# Side-chain replacements in a minibinder against a Streptomyces YceI-like protein

The target is a lipid/polyisoprenoid-binding YceI-like domain-containing protein from Streptomyces.

Target sequence: MTTVTLPTVPPPPESHTGTRRLPLPGDYPVAPGRSLVELTCWYGPLPTLRRRIALTGASLTVPDSSEHPLFRFEFDDPRLSARLTSERVEPLTGGRRLMLTGDLDIDGTAFPVLLRLRVVEHADDRLLVVGTARLPYRPLRRATGFRAGRPATRLRLLVAAEFA

Starting binder sequence: NEEEAKEEGKIELKVLKKYYKLIKKQYKKIKKKFGKTKKFKKNKDIFKGFMKDFKKIIKKIPLEEINENYDELLEALDFIYEFVLDMQ

Co-folded model of the target and the binder:
């Protein structure tokens, strides 16, 4: 066996979406068992509830253009239907963190939402993320009668999901 | 670090401003339907005071400090949103 020199290949041109740690263009649903969603409630500084929620649907669409990728998350609580849809996906410097801004649709009303994601693993055909979002507890309670079952002033959603 | 905090703050500020605009839209809808009621008239100036105060606060906070205040700013907007719904 002789000495082997690895070839140097220049990287391909990058997309202008501003999101480097995404899979190739395509659709990437979250399969059953490939997500974890946890709701946490606080009353002031005091955590009052921590509850697992089944993610009834989620997907990532990576366009073949300069448009922003589209993340969708769906929850189904017997008293409440909610859907989180991203409008913009903005990577922070360093590329490991993504700020998703978009809408949380609760019973026909769209509230602005920010989902803060960290990319745990990135490949051409899959994306593993963890992140958090603040849910609008007061408007949610007011509009739908939703109650956390405990005193609360804010809600936070923890999400871990594999898009593949 | 301060540069990452500025990046986050810019994005967070956009979300806060979008929520502020949503509250303004709700106010206009409620004013159209309930603007002549005693309840609405009683609370109109209080609501406008909250909106003006929030706008002043957001202008004073540097971008790199938005991130550490984000949850509290959202709670203020949540309160104002609930207040406007109570005016109907």
């Amino acid at each position: 066996m002789t000495t082997v020199t690895l070839p140097t290949v220049p990287p391909p041109p990058e997309s202008h979406t501003g999101t480097r740690r995404l899979p190739l263009p395509g659709d990437y649903p979250v399969a059953p068992g490939r997500s974890l969603v946890e709701l946490t409630c606080w009353y002031g500084p005091l955590p009052t509830l921590r509850r697992r929620i089944a993610l009834t649907g989620a997907s990532l669409t990576v366009p073949d253009s300069s448009e922003h990728p589209l993340f969708r998350f769906e929850f189904d609580d017997p008293r409440l239907s909610a859907r989180l849809t991203s409008e913009r996906v903005e990577p922070l410097t360093g590329g490991r963190r993504l700020m998703l801004t978009g809408d949380l649709d609760i019973d026909g009303t769209a509230f602005p939402v920010l989902l803060r994601l960290r990319v745990v693993e990135h490949a051409d055909d899959r994306l593993l993320v963890v992140g958090t979002a603040r849910l609008p507890y007061r408007p949610l309670r007011r509009a739908t009668g939703f109650r956390a079952g405990r005193p609360a002033t804010r809600l936070r959603l923890l999400v871990a999901a594999e898009f593949a | 670090n301060e540069e990452e905090a500025k990046e986050e703050g810019k994005i967070e500020l956009k979300v806060l401003k979008k929520y502020y605009k949503l509250i303004k839209k709700q106010y206009k809808k409620i004013k159209k339907k309930f603007g002549k009621t005693k309840k609405f008239k009683k609370n109109k100036d209080i609501f406008k005071g909250f909106m003006k105060d929030f706008k002043k606060i957001i202008k004073k906070i540097p971008l790199e400090e938005i991130n550490e205040n984000y949850d509290e700013l959202l709670e203020a907007l949540d309160f104002i949103y609930e207040f406007v719904l109570d005016m109907q």

All structures and binding outcomes here are computed, and none has been measured experimentally.

## Trial 1: K18V

Under K18V, predicted binding to the target is far worse. Binder Lys18, on helix 1, forms salt bridges with target Glu87 and Asp103 and rests against Pro112. The variant cannot be placed reliably on the target, plausibly because valine lacks both the charge and the reach to engage that acidic pair. The starting sequence remains the working design.

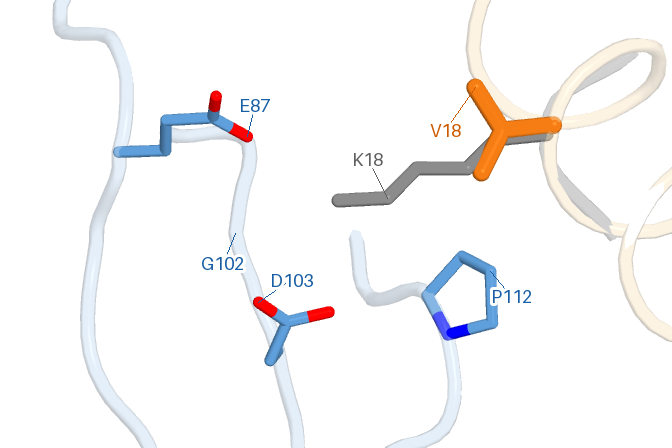
K18V overlaid on the earlier pose, with the old side chain gray, the new one orange and target Glu87, Asp103 and Pro112 blue. Here and below, any dashes link polar atoms that lie close in one sampled model; the text counts only contacts that most of the models share.

## Trial 2: L85E

Against the working design, L85E is predicted to leave binding about the same. Binder Leu85, on helix 3, lies against target Arg142. Glutamate keeps that contact but forms no salt bridge, so a nearby opposite charge does not guarantee a gain. Leu85 stays.

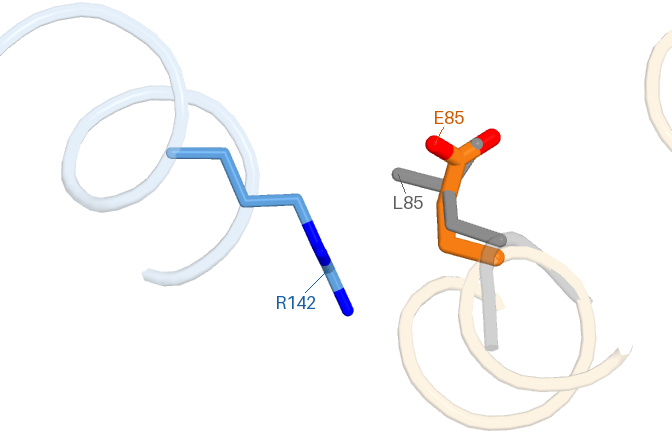
L85E beside target Arg142.

## Trial 3: E7D/V15I/Y70I

Checked in silico, E7D/V15I/Y70I looks like a large downgrade. Binder Glu7 touches target Leu92 and hydrogen-bonds to Thr93, while binder Val15 and Tyr70 meet target Thr101 and Leu114, respectively. The discarded variant yields no trustworthy complex, and the effects of the shorter acid, the added bulk and the lost ring cannot be separated.

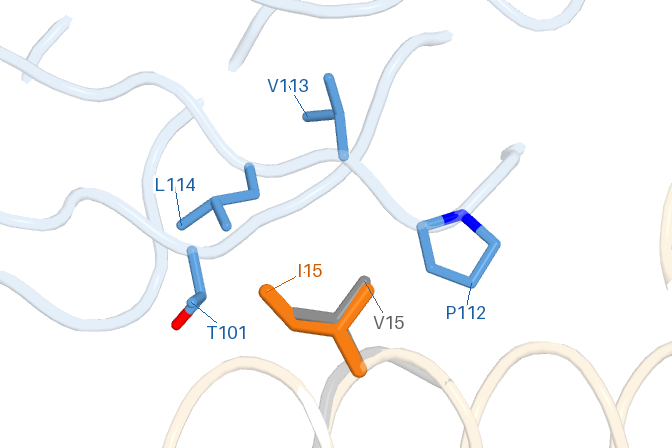
V15I overlaid on the earlier pose, near target Thr101, Pro112 and Leu114.

## Trial 4: E8D

Swapped into the working design, E8D severely impairs modelled binding. Binder Glu8 lies across target Leu92 and Met99 and pairs with Arg97. Aspartate keeps the charge, yet the binder's placement becomes uncertain, suggesting that the extra methylene of glutamate supplies needed reach. Glu8 stays.

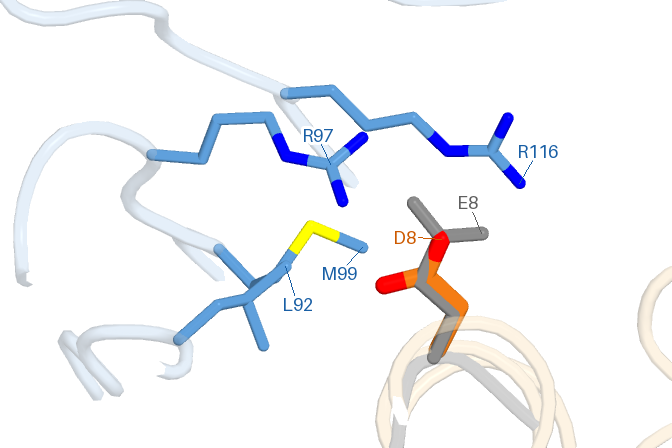
E8D among target Leu92, Arg97, Met99 and Arg116.

## Trial 5: E8Y/N67Q/E82D

The predicted affinity with E8Y/N67Q/E82D trails that of the working design. Binder Tyr8 still covers target Leu92 and Met99, but the salt bridge to Arg97 becomes a hydrogen bond. Binder Gln67 loses the faint contact that asparagine makes with target Arg116. Binder Asp82 keeps the bridges to target Arg138 and Arg141 and adds Arg142. The lost charge pair at position 8 is one possible cause, though it is not isolated. The set is dropped.

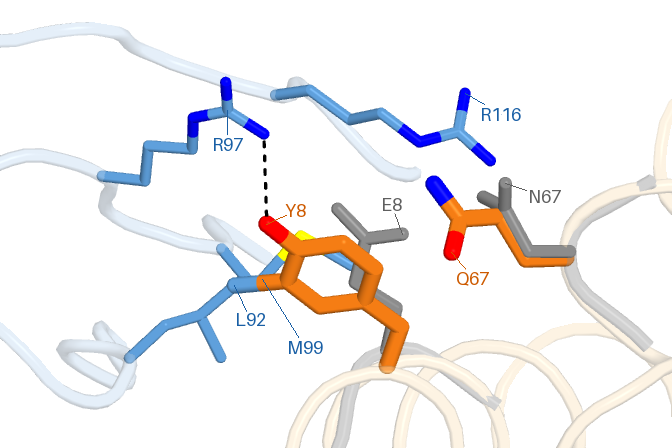
E8Y and N67Q with target Leu92, Arg97, Met99 and Arg116.

## Trial 6: E7D/E8R/F79I

With E7D/E8R/F79I, binding drops sharply in the model, and no dependable complex emerges. Binder Asp7 shortens the side chain that bonds to target Thr93, and binder Arg8 would bring a positive charge toward target Arg97. Either could hurt, whereas binder Phe79 only grazes target Arg138 to begin with. None is kept.

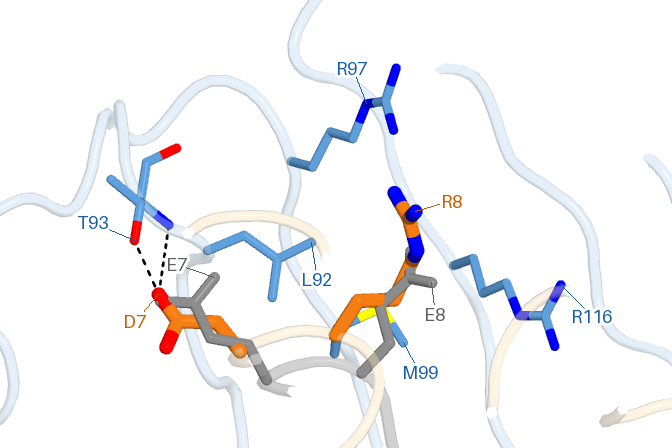
E8R and E7D near target Leu92, Thr93, Arg97 and Met99.

## Trial 7: E4D/N67M/D78R

Under E4D/N67M/D78R, computed binding is much worse. Binder Glu4 pairs with target Arg97, binder Asn67 brushes target Arg116, and binder Asp78 bridges to target Arg134 beside Pro139. Reversing the charge at position 78 could turn attraction into repulsion, but with three replacements and no reliable structure, that is conjecture. The working design stands.

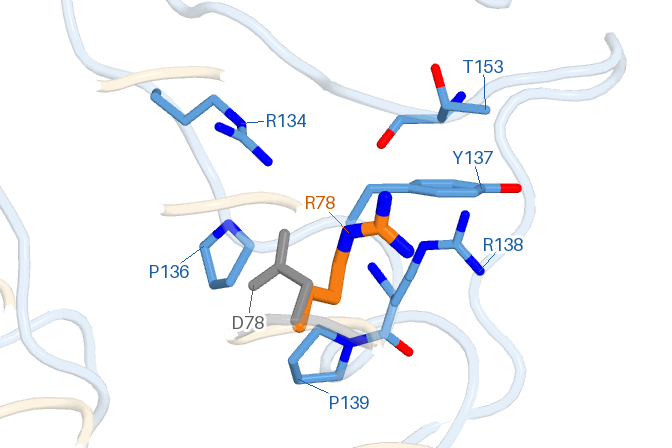
D78R overlaid on the earlier pose, near target Arg134, Arg138 and Pro139.

## Trial 8: Y70F

Against the working design, Y70F is predicted to make a far poorer binder. Either ring at binder position 70 sits against target Leu114, and binder Asp71 even gains contact with target Arg134. The contacts do not explain why removing the hydroxyl costs so much. Tyr70 stays.

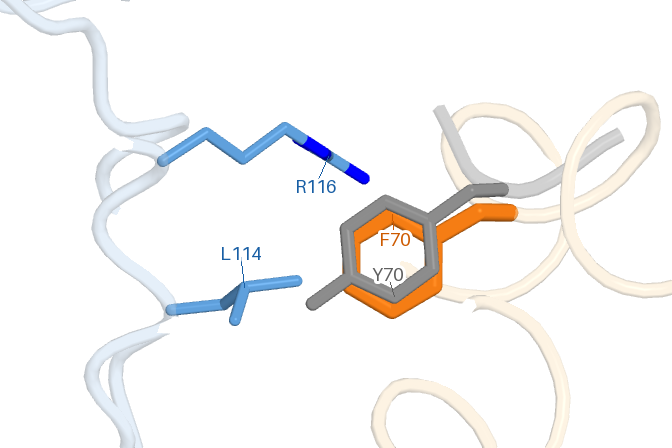
Y70F beside target Leu114 and Arg116.

## Trial 9: K14R

Checked in silico, K14R looks like an upgrade. Binder Lys14, on helix 1, sits near the like-charged target Arg88 with no compensating partner. Arginine has the same neighbour but packs against it and forms a salt bridge with target Glu90. Its broad, flat guanidinium group probably suits this mixed-charge patch, outweighing the loss of the bridge from binder Asp71 to target Arg156. K14R joins the working design.

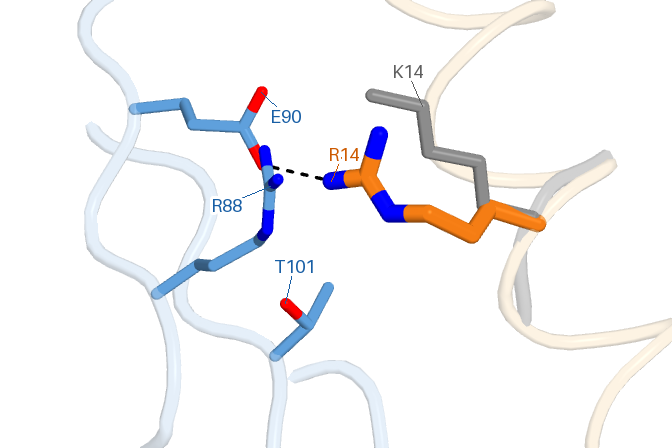
K14R with target Arg88, Glu90 and Thr101.

## Trial 10: E8K/I11R/E82L

Swapped into the working design, E8K/I11R/E82L greatly weakens predicted binding. The replacements remove two binder acids: Glu8, paired with target Arg97 and Arg116, and Glu82, paired with target Arg138 and Arg141. They also put a charge where binder Ile11 nestles against target Glu90 and Met99. No convincing complex forms, perhaps because a more positive face suits this arginine-rich surface poorly. All three are discarded.

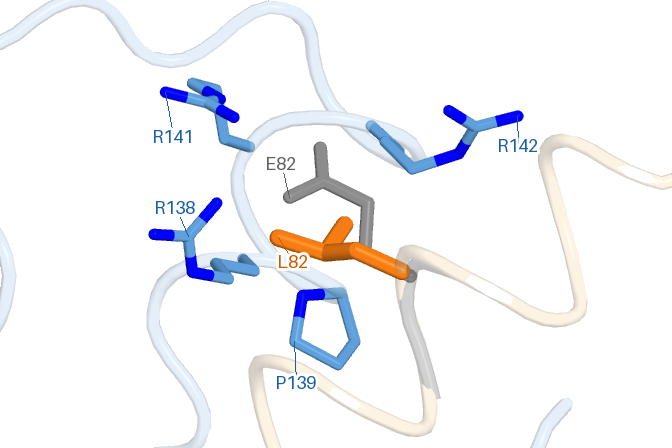
E82L overlaid on the earlier pose, near target Arg138, Arg141 and Arg142.

## Trial 11: Y19I/E72W

The expected affinity with Y19I/E72W falls far below that of the working design. Binder Tyr19 leans on target Pro112, whereas isoleucine meets target Phe111 and Pro136. Binder position 72 makes no lasting target contact with either side chain. Elsewhere, binder Lys18 loses its bridge to target Asp103, and binder Tyr70 leaves target Leu114, so the damage may be indirect. Neither replacement is kept.

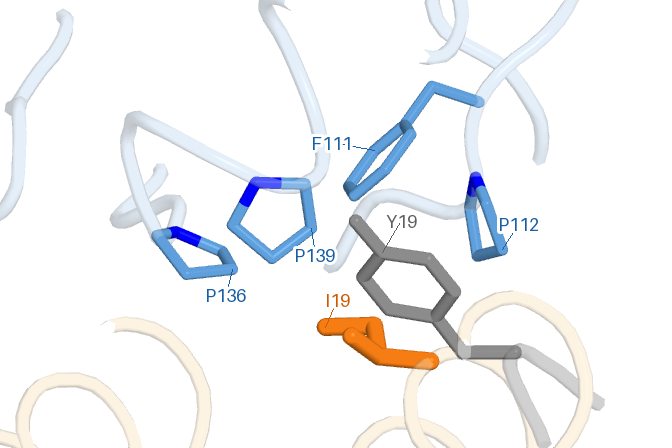
Y19I among target Phe111, Pro112 and Pro136.

## Trial 12: E8K/Q26M/Y81V

With E8K/Q26M/Y81V, binding holds roughly steady in the model. Binder Lys8 retains contact with target Leu92 and Met99 but faces the like charge of Arg97. Binder Gln26 only skims target Thr109, while methionine settles against target Pro139, Arg142 and Ala143. Binder Val81 keeps tyrosine's contact with target Pro139 and trades Phe111 for Arg138. New packing may offset the lost salt bridges, but the set is not adopted.

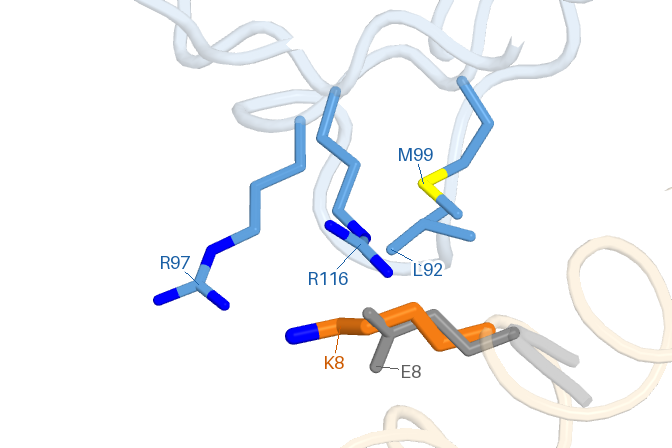
E8K near target Leu92, Arg97, Met99 and Arg116.

## Trial 13: E4W/Q26S

Under E4W/Q26S, predicted binding is essentially unaffected. Binder Trp4 gives up the salt bridge to target Arg97 and hardly reaches Thr93, while binder Ser26 has no stable target contact. That bridge seems dispensable, possibly because binder Glu8 also pairs with target Arg97. The working design is unchanged.

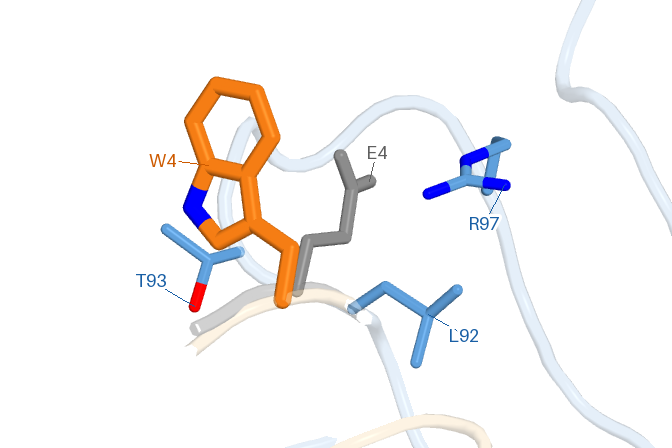
E4W beside target Leu92, Thr93 and Arg97.

## Trial 14: F79K/E82D

Against the working design, F79K/E82D is predicted to make a better binder. Binder position 79 only brushes target Arg138, before and after. Binder Asp82 exchanges glutamate's bridges to target Arg138 and Arg141 for a salt bridge and a backbone hydrogen bond with Arg142. Binder Tyr19 also gains contact with target Phe111. The rearrangement may help, but E82D also appears in the poorer variant of trial 5 and cannot take sole credit. Both replacements are carried forward.

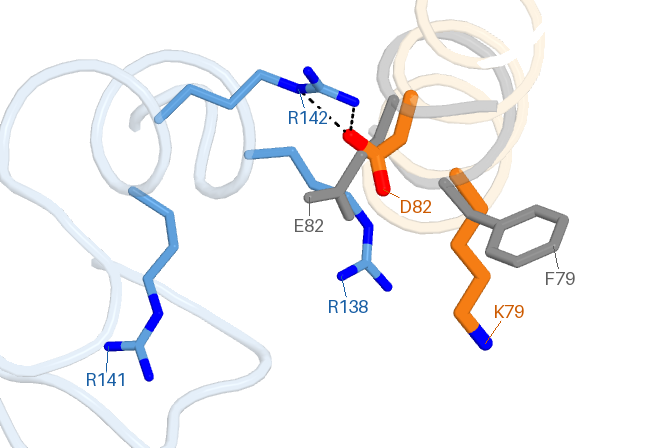
E82D and F79K with target Arg138, Arg141 and Arg142.

## Trial 15: N67D/L74M/D82I

Checked in silico, N67D/L74M/D82I looks like an improvement. Binder Asp67 turns a marginal contact with target Arg116 into a salt bridge, as binder Glu8 releases that arginine. Binder Met74 lies against target Arg134, just as leucine does. Binder Ile82 gives up aspartate's polar bonds and packs against target Arg138 and Arg142, a reminder that arginine also offers a nonpolar stem.

Target Arg134 now pairs with binder Asp78 instead of binder Asp71. Any of these changes could contribute, and all three replacements enter the working design.

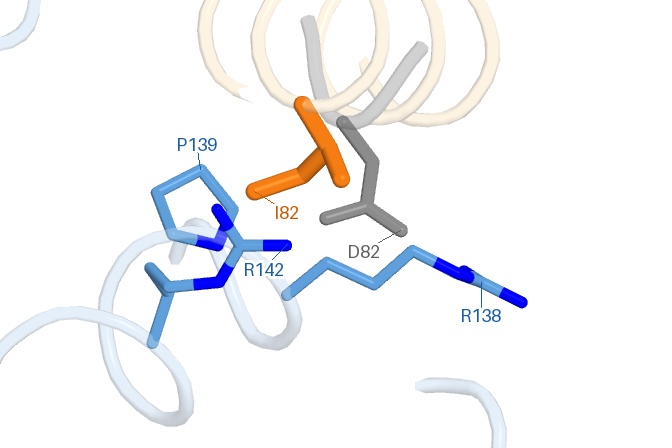
D82I beside target Arg138, Pro139 and Arg142.

## Trial 16: E8D/R14K/Y81S

Swapped into the working design, E8D/R14K/Y81S strongly impairs computed binding. The binder shifts on the target, and its Asp8 keeps target Leu92 and Arg97 but leaves Met99 for Thr93. Binder Lys14 still pairs with target Glu90 but no longer packs against Arg88. Binder Ser81 loses tyrosine's contacts with target Phe111 and Pro139. Trials 4 and 9 suggest that the first two replacements are unfavorable, while the share due to serine is unknown. None is kept.

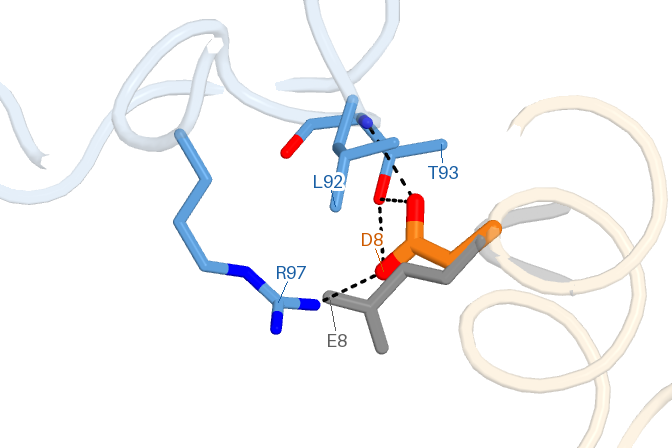
E8D with the old binder overlaid on the new pose, near target Leu92, Thr93 and Arg97.

## The final design

The best design comes from trial 15. It carries K14R/N67D/L74M/F79K/E82I relative to the start and is predicted to bind far better, with a confidently modelled interface.

Final binder sequence: NEEEAKEEGKIELRVLKKYYKLIKKQYKKIKKKFGKTKKFKKNKDIFKGFMKDFKKIIKKIPLEEIDENYDELMEALDKIYIFVLDMQ

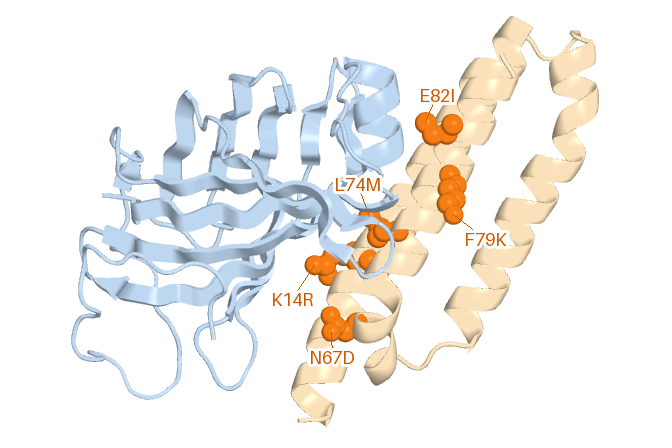
The final complex, with the target pale blue, the binder pale orange and the side chains that differ from the start as orange spheres.

## What this target wants from a binder

On binder helix 1, the predictions favor long basic side chains facing the target's acids: Arg14 for target Glu90, and Lys18 for target Glu87 and Asp103. Binder Glu8 suits target Leu92, Met99 and Arg97, and its length appears important, although lysine is tolerated in one combination. Binder Ile11, Val15, Tyr19 and Leu22 supply packing and Glu7 adds hydrogen bonds, but none is tested alone.

On binder helix 3, the predictions favor Tyr70, hydroxyl included, against target Leu114. Binder acids at 67, 71, 78 and 86 meet target Arg116, Arg156, Arg134 and Arg142, respectively. Between them, binder Met74, Tyr81 and Ile82 cover target arginines, Phe111 and Pro139. Support for the new binder residues at 67, 74, 79 and 82 comes only from combined replacements, while positions 4 and 85 appear tolerant.

The predictions argue most directly against shortening binder Glu8 to aspartate, replacing Lys18 with valine or removing the Tyr70 hydroxyl. Turning binder acids into bases opposite the target's arginines also looks risky, and even conservative replacements can carry a large predicted cost.